User: How can a small helical binder cover a site that mixes greasy strand residues, polar side chains and exposed loops? The target is a glyoxalase/fosfomycin resistance/dioxygenase domain-containing protein from the Terrabacteria group.

Target sequence: MKITTFNPQIITKNAEPLMKLFQELGFEKRHDQEGIGELNVEGIRMKNDDGFYLDISIPETLPAAAKEEKLLPHDMVVIRMNVDDFDAAYQVLEKQGFRNVYANGTVDTKSSRSAVMISPTGFGINVIQHIKH

Starting 65-residue minibinder: GLEEIRSTVAELKVYVREFGFPKKVEDKLLQNLDDVAAEPDEDRAIGAARWTFLGLILARENLDS

Structure prediction before any mutation:
Amino acid sequence: MKITTFNPQIITKNAEPLMKLFQELGFEKRHDQEGIGELNVEGIRMKNDDGFYLDISIPETLPAAAKEEKLLPHDMVVIRMNVDDFDAAYQVLEKQGFRNVYANGTVDTKSSRSAVMISPTGFGINVIQHIKH
Amino acid sequence: GLEEIRSTVAELKVYVREFGFPKKVEDKLLQNLDDVAAEPDEDRAIGAARWTFLGLILARENLDS
């Protein structure tokens, strides 16, 4: 099993200060992220000249109570981890006590299989395998 | 308190039912939220609700990837 991408994914109610910070640090917004049908989702991917990526995810709209400070009192970071063998990565994380937020299910598309996995102490990993047909 | 957490859980369950997840994923998310509502320790209940919320945000990105 190989990790093919490994980068922070920051969840924040306000991306602008983070975008300004990382632009000053040499990151630029990626243009090839236009594959999103629609950008009602506020996902932003940035990359620097050394090949480091980061993602910024902004909650769109959820019920008003879900926007309360109890659910996101401060920004959070998970690791986006693309792998070449989802089942192997999943088993490694389960042995370390990670739980799949989607239970035994995965989020599957024509080209990917993924799950968000969380340690007993609150560390999150978004595990993704891209699958070619 | 716990009452506010339980109100938040009820709202998240509405979102989960309306999101369009595969049925197996929807059922488990609803079960996780029921477990949050039954959790007597407030800090653990808040933490579990937060992770379900993050899973919902990230599921949309993962569906589009």

Expert: It has to bury nonpolar surface while giving partners to the polar groups it shields from water. All structures and outcomes here are computed predictions, and none comes from an assay. Each step is compared with the current lead, initially this design.

User: What does S65N do?

Expert: It is predicted to be neutral and is not kept. The binder's terminal serine only grazes the target around Ser111, and asparagine finds no lasting partner.

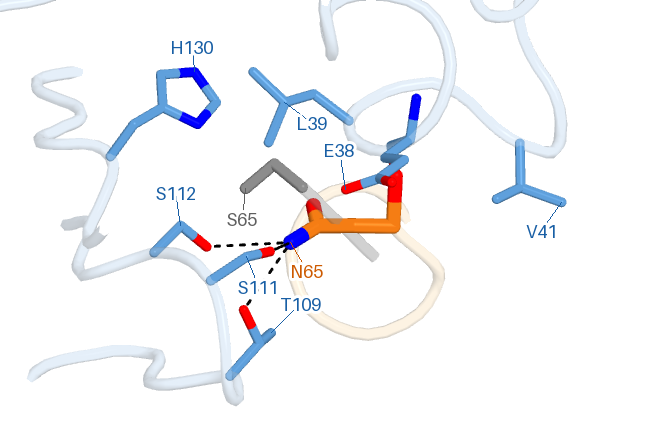
S65N near target Thr109, Ser111 and Ser112, with the old side chain gray, the new one orange and target residues blue. These views use one predicted model apiece and draw its polar contacts as dashes; the text follows the consensus of the predictions, so the two can differ.

User: And R50V, in helix 3?

Expert: Computed binding is about level, so the lead stands. Valine still touches target Leu71 and Met76, but gives up arginine's contact with Pro73 and its hydrogen bond to the Lys70 backbone, which seems dispensable.

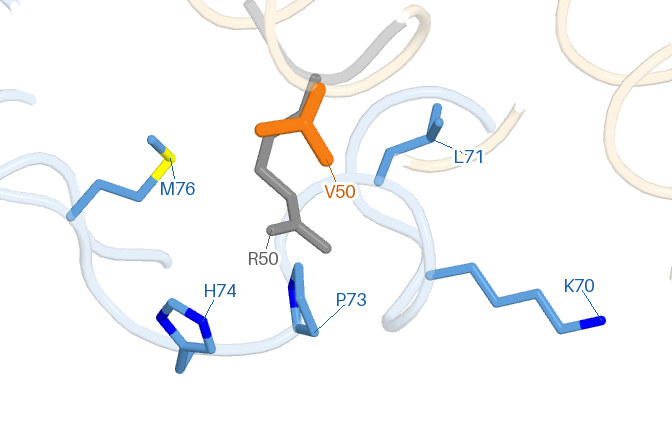
R50V beside target Lys70, Leu71, Pro73 and Met76.

User: What about E11D, in helix 1?

Expert: The prediction is neutral, and Glu11 stays. The shorter acid loses contact with target Ala65 at little apparent cost.

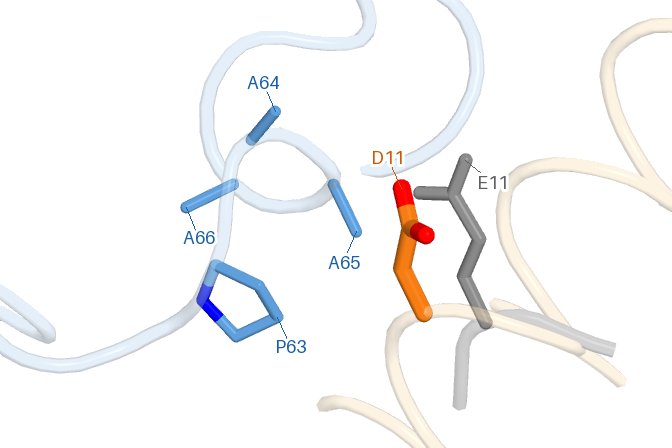
E11D near target Pro63 and Ala65.

User: How does F53I fare?

Expert: Computed binding goes up sharply, making this the current lead. In helix 3, phenylalanine meets target Pro59, Leu62, Ala66 and Leu71; isoleucine keeps the last two and adds Leu72. Binder Thr8 and Leu12 also gain contacts along that loop, although Trp51 loses some elsewhere. A smaller hydrophobe may let helix 1 settle closer.

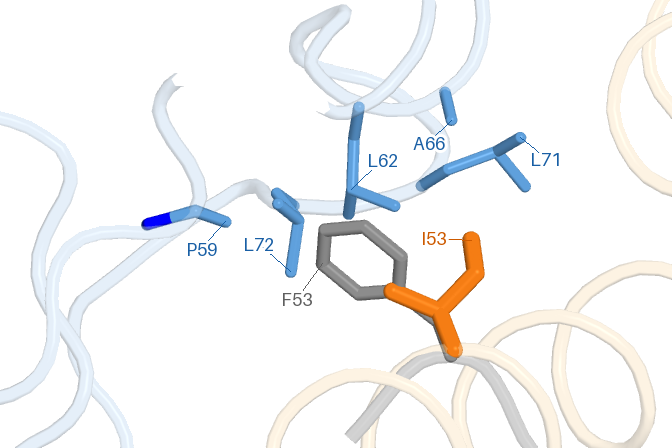
F53I among target Pro59, Leu62, Ala66, Leu71 and Leu72.

User: What happens with I53V+R60N?

Expert: The pair is predicted to be deleterious and is dropped. Valine retains only target Leu72, while binder position 60 trades a hydrogen bond to target Thr61 for contact with Asn40. Either mutation could be responsible.

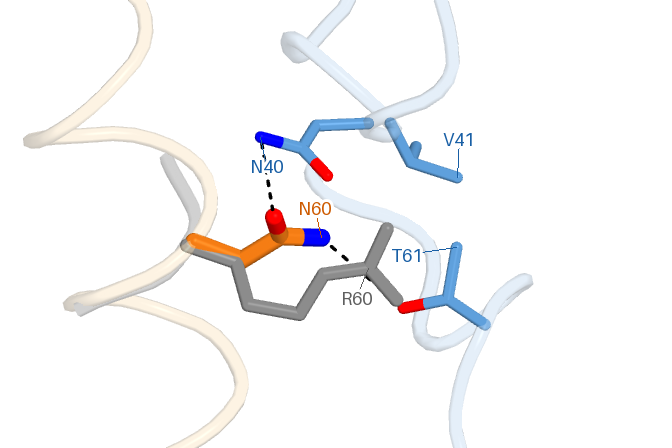
R60N near target Asn40 and Thr61.

User: And L58A+D64P?

Expert: Computed binding goes down steeply, so neither is kept. Binder Leu58 nestles against target Gln9, Ile11, Val78 and Val116, a strand surface that alanine hardly reaches. Proline loses aspartate's contact with target Leu39 and may disturb the end of helix 3. This step cannot separate the effects.

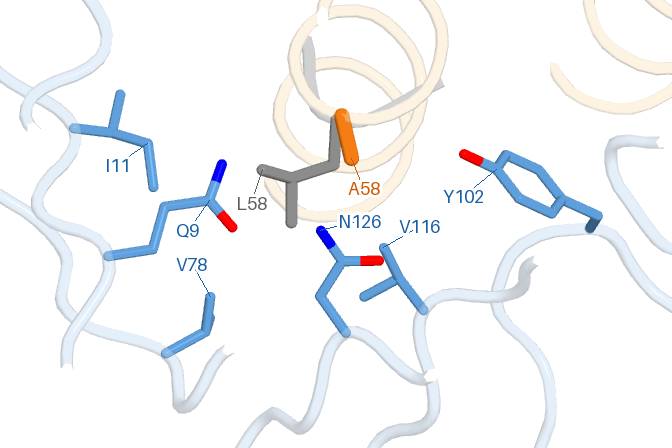
L58A facing target Gln9, Ile11, Val78 and Val116.

User: What does R50A do?

Expert: It is predicted to be neutral, leaving the lead unchanged. Alanine loses the bond to target Lys70 and only brushes Leu71, but new contacts from binder Ile5, Ile46 and Trp51 may compensate.

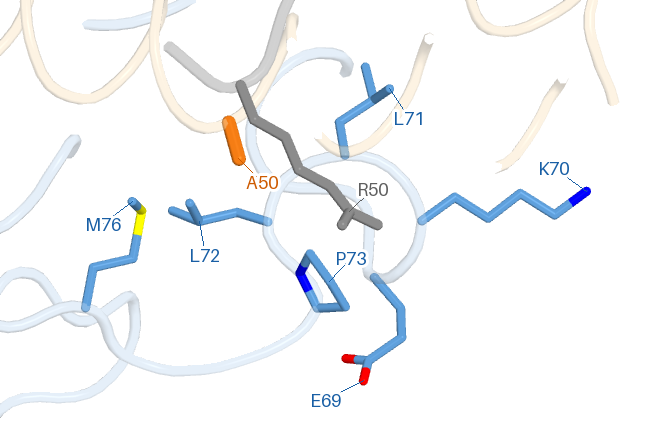
R50A beside target Lys70, Leu71 and Pro73.

User: How about L54V+A59Q?

Expert: Computed binding hardly moves, and neither is carried forward. Of target Ile11, Met76 and Val78, valine retains only Met76. Glutamine exchanges alanine's backbone hydrogen bond to target Tyr102 for one to Ser114, and reaches Val107. Gains and losses might cancel.

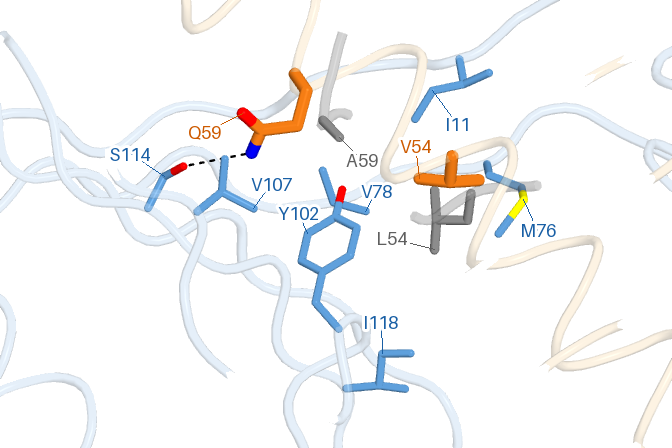
L54V+A59Q with target Ile11, Met76, Tyr102 and Ser114.

User: And N62Y?

Expert: This mutation is predicted to be deleterious, so binder Asn62 stays. Its small amide hydrogen-bonds to target Ser114 and Asn126. Tyrosine instead lies against target Arg80 and Ile128, apparently a poor exchange for those bonds.

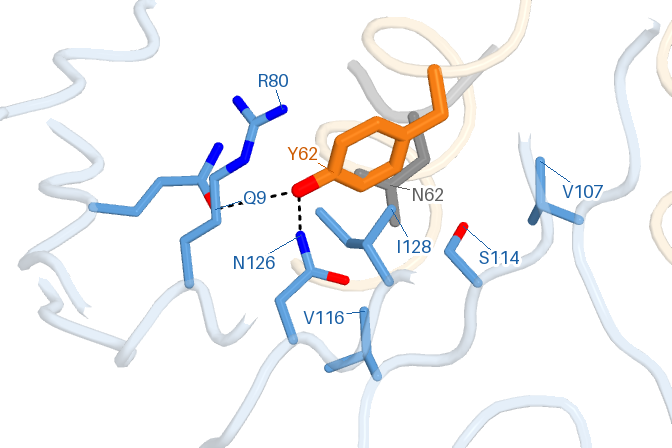
N62Y among target Arg80, Ser114, Asn126 and Ile128.

User: What about K28A, in helix 2?

Expert: Computed binding goes up, and the mutation joins the current lead. Alanine keeps target Tyr102 and lets go of Ala103, while binder Arg50 gains a hydrogen bond to the target's Leu71 backbone. Removing a flexible, charged side chain may make this loop cheaper to cover.

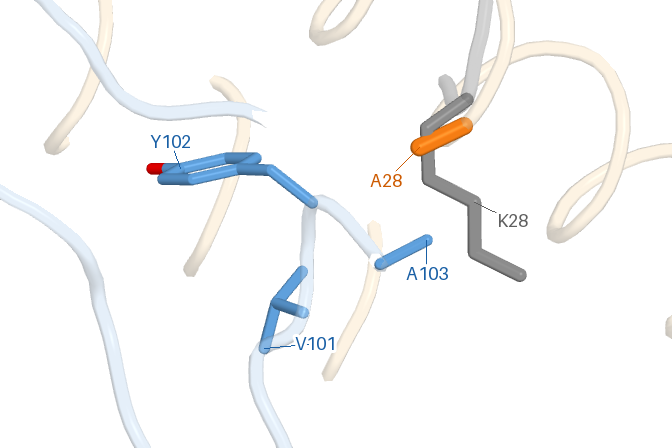
K28A beside target Tyr102 and Ala103.

User: How does A59K fare?

Expert: It is predicted to be strongly deleterious and is discarded. Lysine reaches target Val107 and Ser114 but loses the backbone bond to Tyr102. Glutamine makes the same trade in the neutral L54V+A59Q pair, so that loss alone is an unlikely explanation. Partly burying a charge may be the cost.

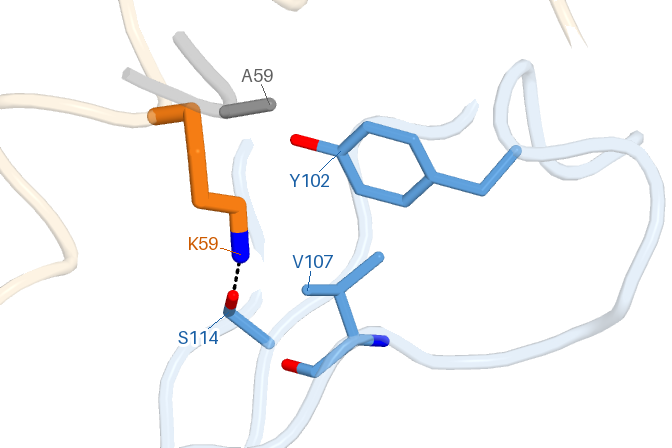
A59K with target Tyr102, Val107 and Ser114.

User: And F19Q, in helix 1?

Expert: This step is predicted to be beneficial and becomes the current lead. Neither residue touches the target consistently, so the contacts do not explain the gain.

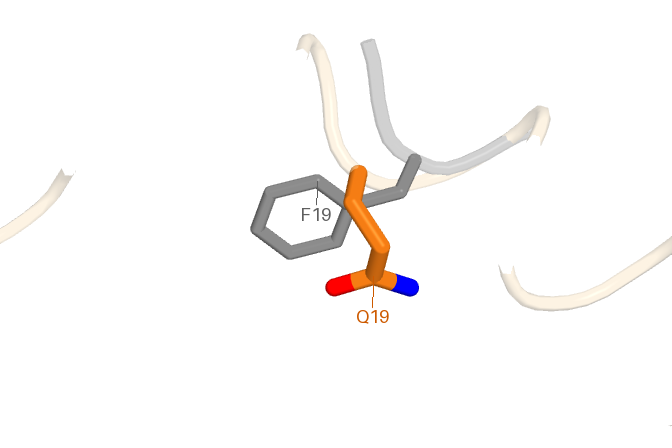
F19Q, with no target residue close enough to be drawn.

User: What does E4G do?

Expert: Computed binding stays about the same, and binder Glu4 remains. Glycine loses the salt bridge to target Lys70, perhaps cheaply because water competes for such charges.

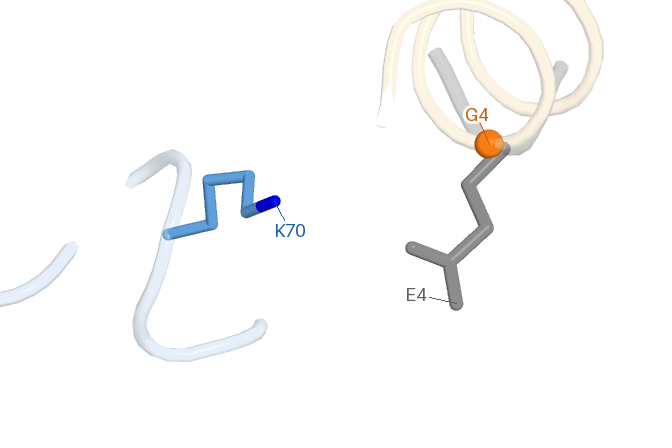
E4G near target Lys70.

User: What about L58Q?

Expert: Computed binding goes down, so leucine stays. Glutamine hydrogen-bonds to target Gln9 and Asn126 but abandons Ile11 and Val78, and binder Glu61 loses its own bond to Gln9. Nonpolar coverage seems worth more here than the new polar bonds.

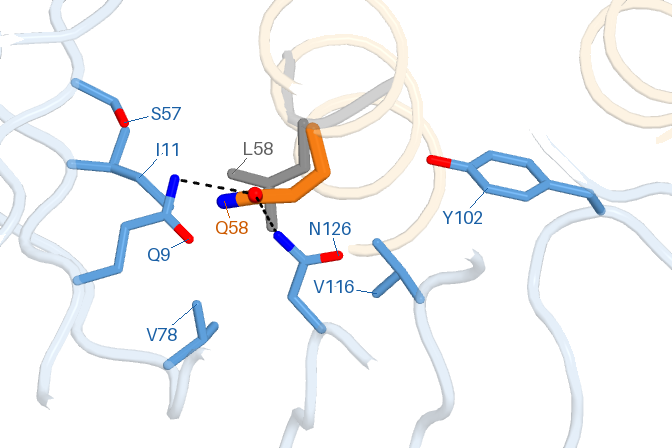
L58Q facing target Gln9, Ile11, Val78 and Asn126.

User: And L54I?

Expert: The swap is predicted to be neutral and is not adopted. Isoleucine holds target Ile11 and Met76 but loses Val78, which binder Trp51 picks up. This patch appears to tolerate different aliphatic shapes.

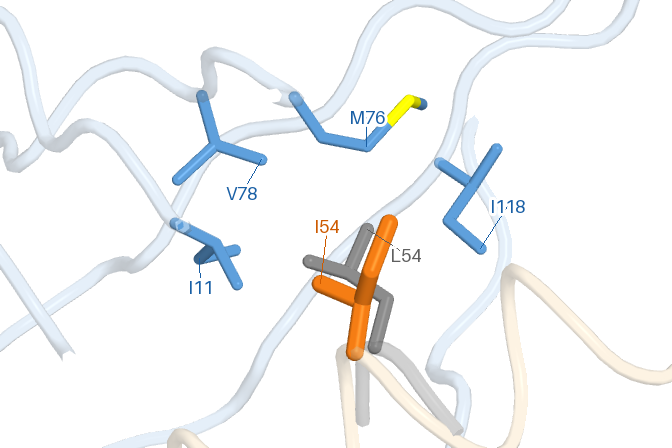
L54I against target Ile11, Met76 and Val78.

User: How does W51I+D64H fare?

Expert: Computed binding goes up, and both enter the current lead. Tryptophan rests on target Ile118 and Gly122, whereas isoleucine only skims Val101 and Ile118. Histidine loses aspartate's faint contact with target Asn40. Binder Ile46 gains target Leu71, but the contacts offer no clear explanation, and neither mutation can be credited alone.

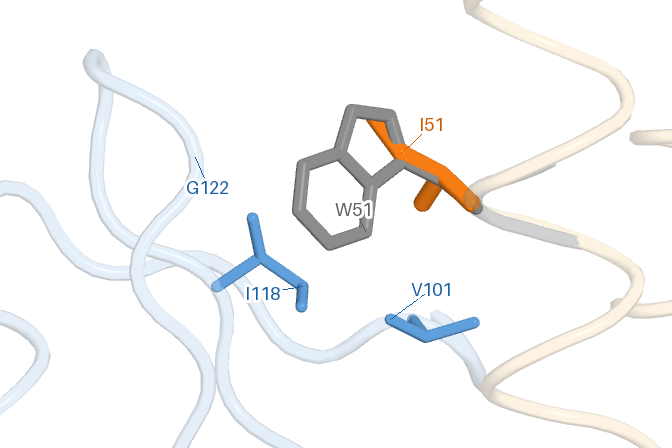
W51I near target Val101, Ile118 and Gly122.

User: And L12K+R50D?

Expert: Together they are predicted to be deleterious, so the lead stands. Lysine gives up leucine's nonpolar contacts with target Pro63 and Ala66. Aspartate bonds to the target backbone at Leu72 instead of Lys70 and Leu71. Position 50's tolerance of valine and alanine casts suspicion on L12K, but a negative charge at 50 could also hurt.

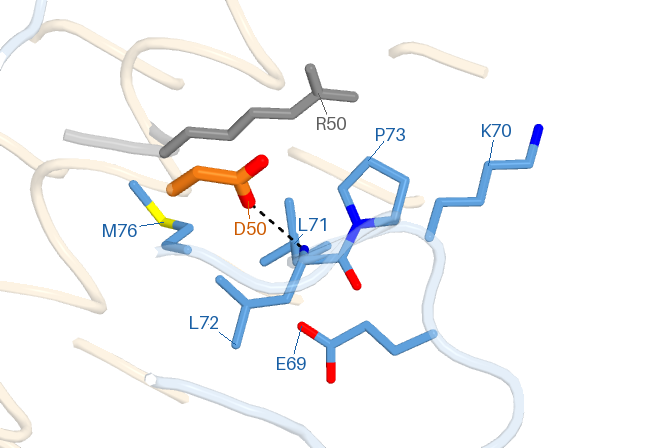
R50D beside target Lys70, Leu71 and Leu72.

User: Which design ranks highest overall?

Expert: The one carrying F19Q+K28A+W51I+F53I+D64H. Its computed binding is far above the start's, and its interface is modelled with confidence.

Its sequence: GLEEIRSTVAELKVYVREQGFPKKVEDALLQNLDDVAAEPDEDRAIGAARITILGLILARENLHS

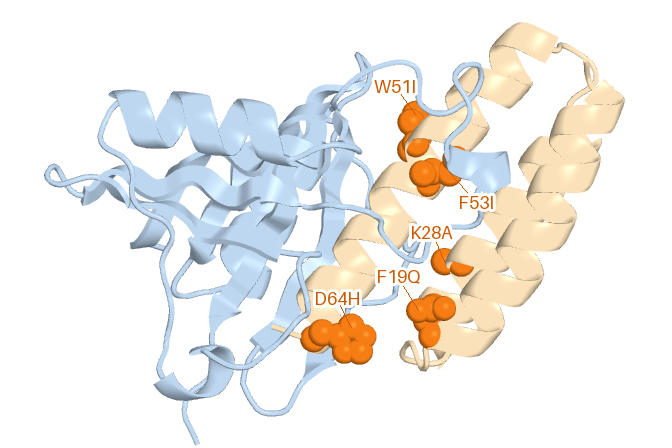
The whole final complex, with the target pale blue, the binder pale orange and side chains that differ from the start as orange spheres.

User: So what does this target want from a binder?

Expert: The predictions favor an interface carried by helix 3, with medium-sized aliphatic side chains at its center. Binder Ile53 meets target Leu71 and Leu72, while binder Leu54 and Leu58 cover target Ile11, Met76, Val78 and Val116. Polar partners follow: binder Glu61 for target Gln9 and Ser57, and binder Asn62 for target Ser114 and Asn126.

On the flanks, they favor alanines at binder positions 28 and 59 beside target Tyr102, with binder Thr8, Leu12 and Tyr15 lining the target from Thr61 to Ala66. Glutamine is preferred to phenylalanine at binder position 19, while positions 4, 11, 50 and 65 tolerate the single mutations tried.

They disfavor lysine beside target Tyr102, bulky aromatics at binder positions 53 and 62, and a polar side chain at 58. Shrinking binder Ile53 or Leu58, or placing a charge at 12, also looks risky, though that evidence comes only from paired mutations.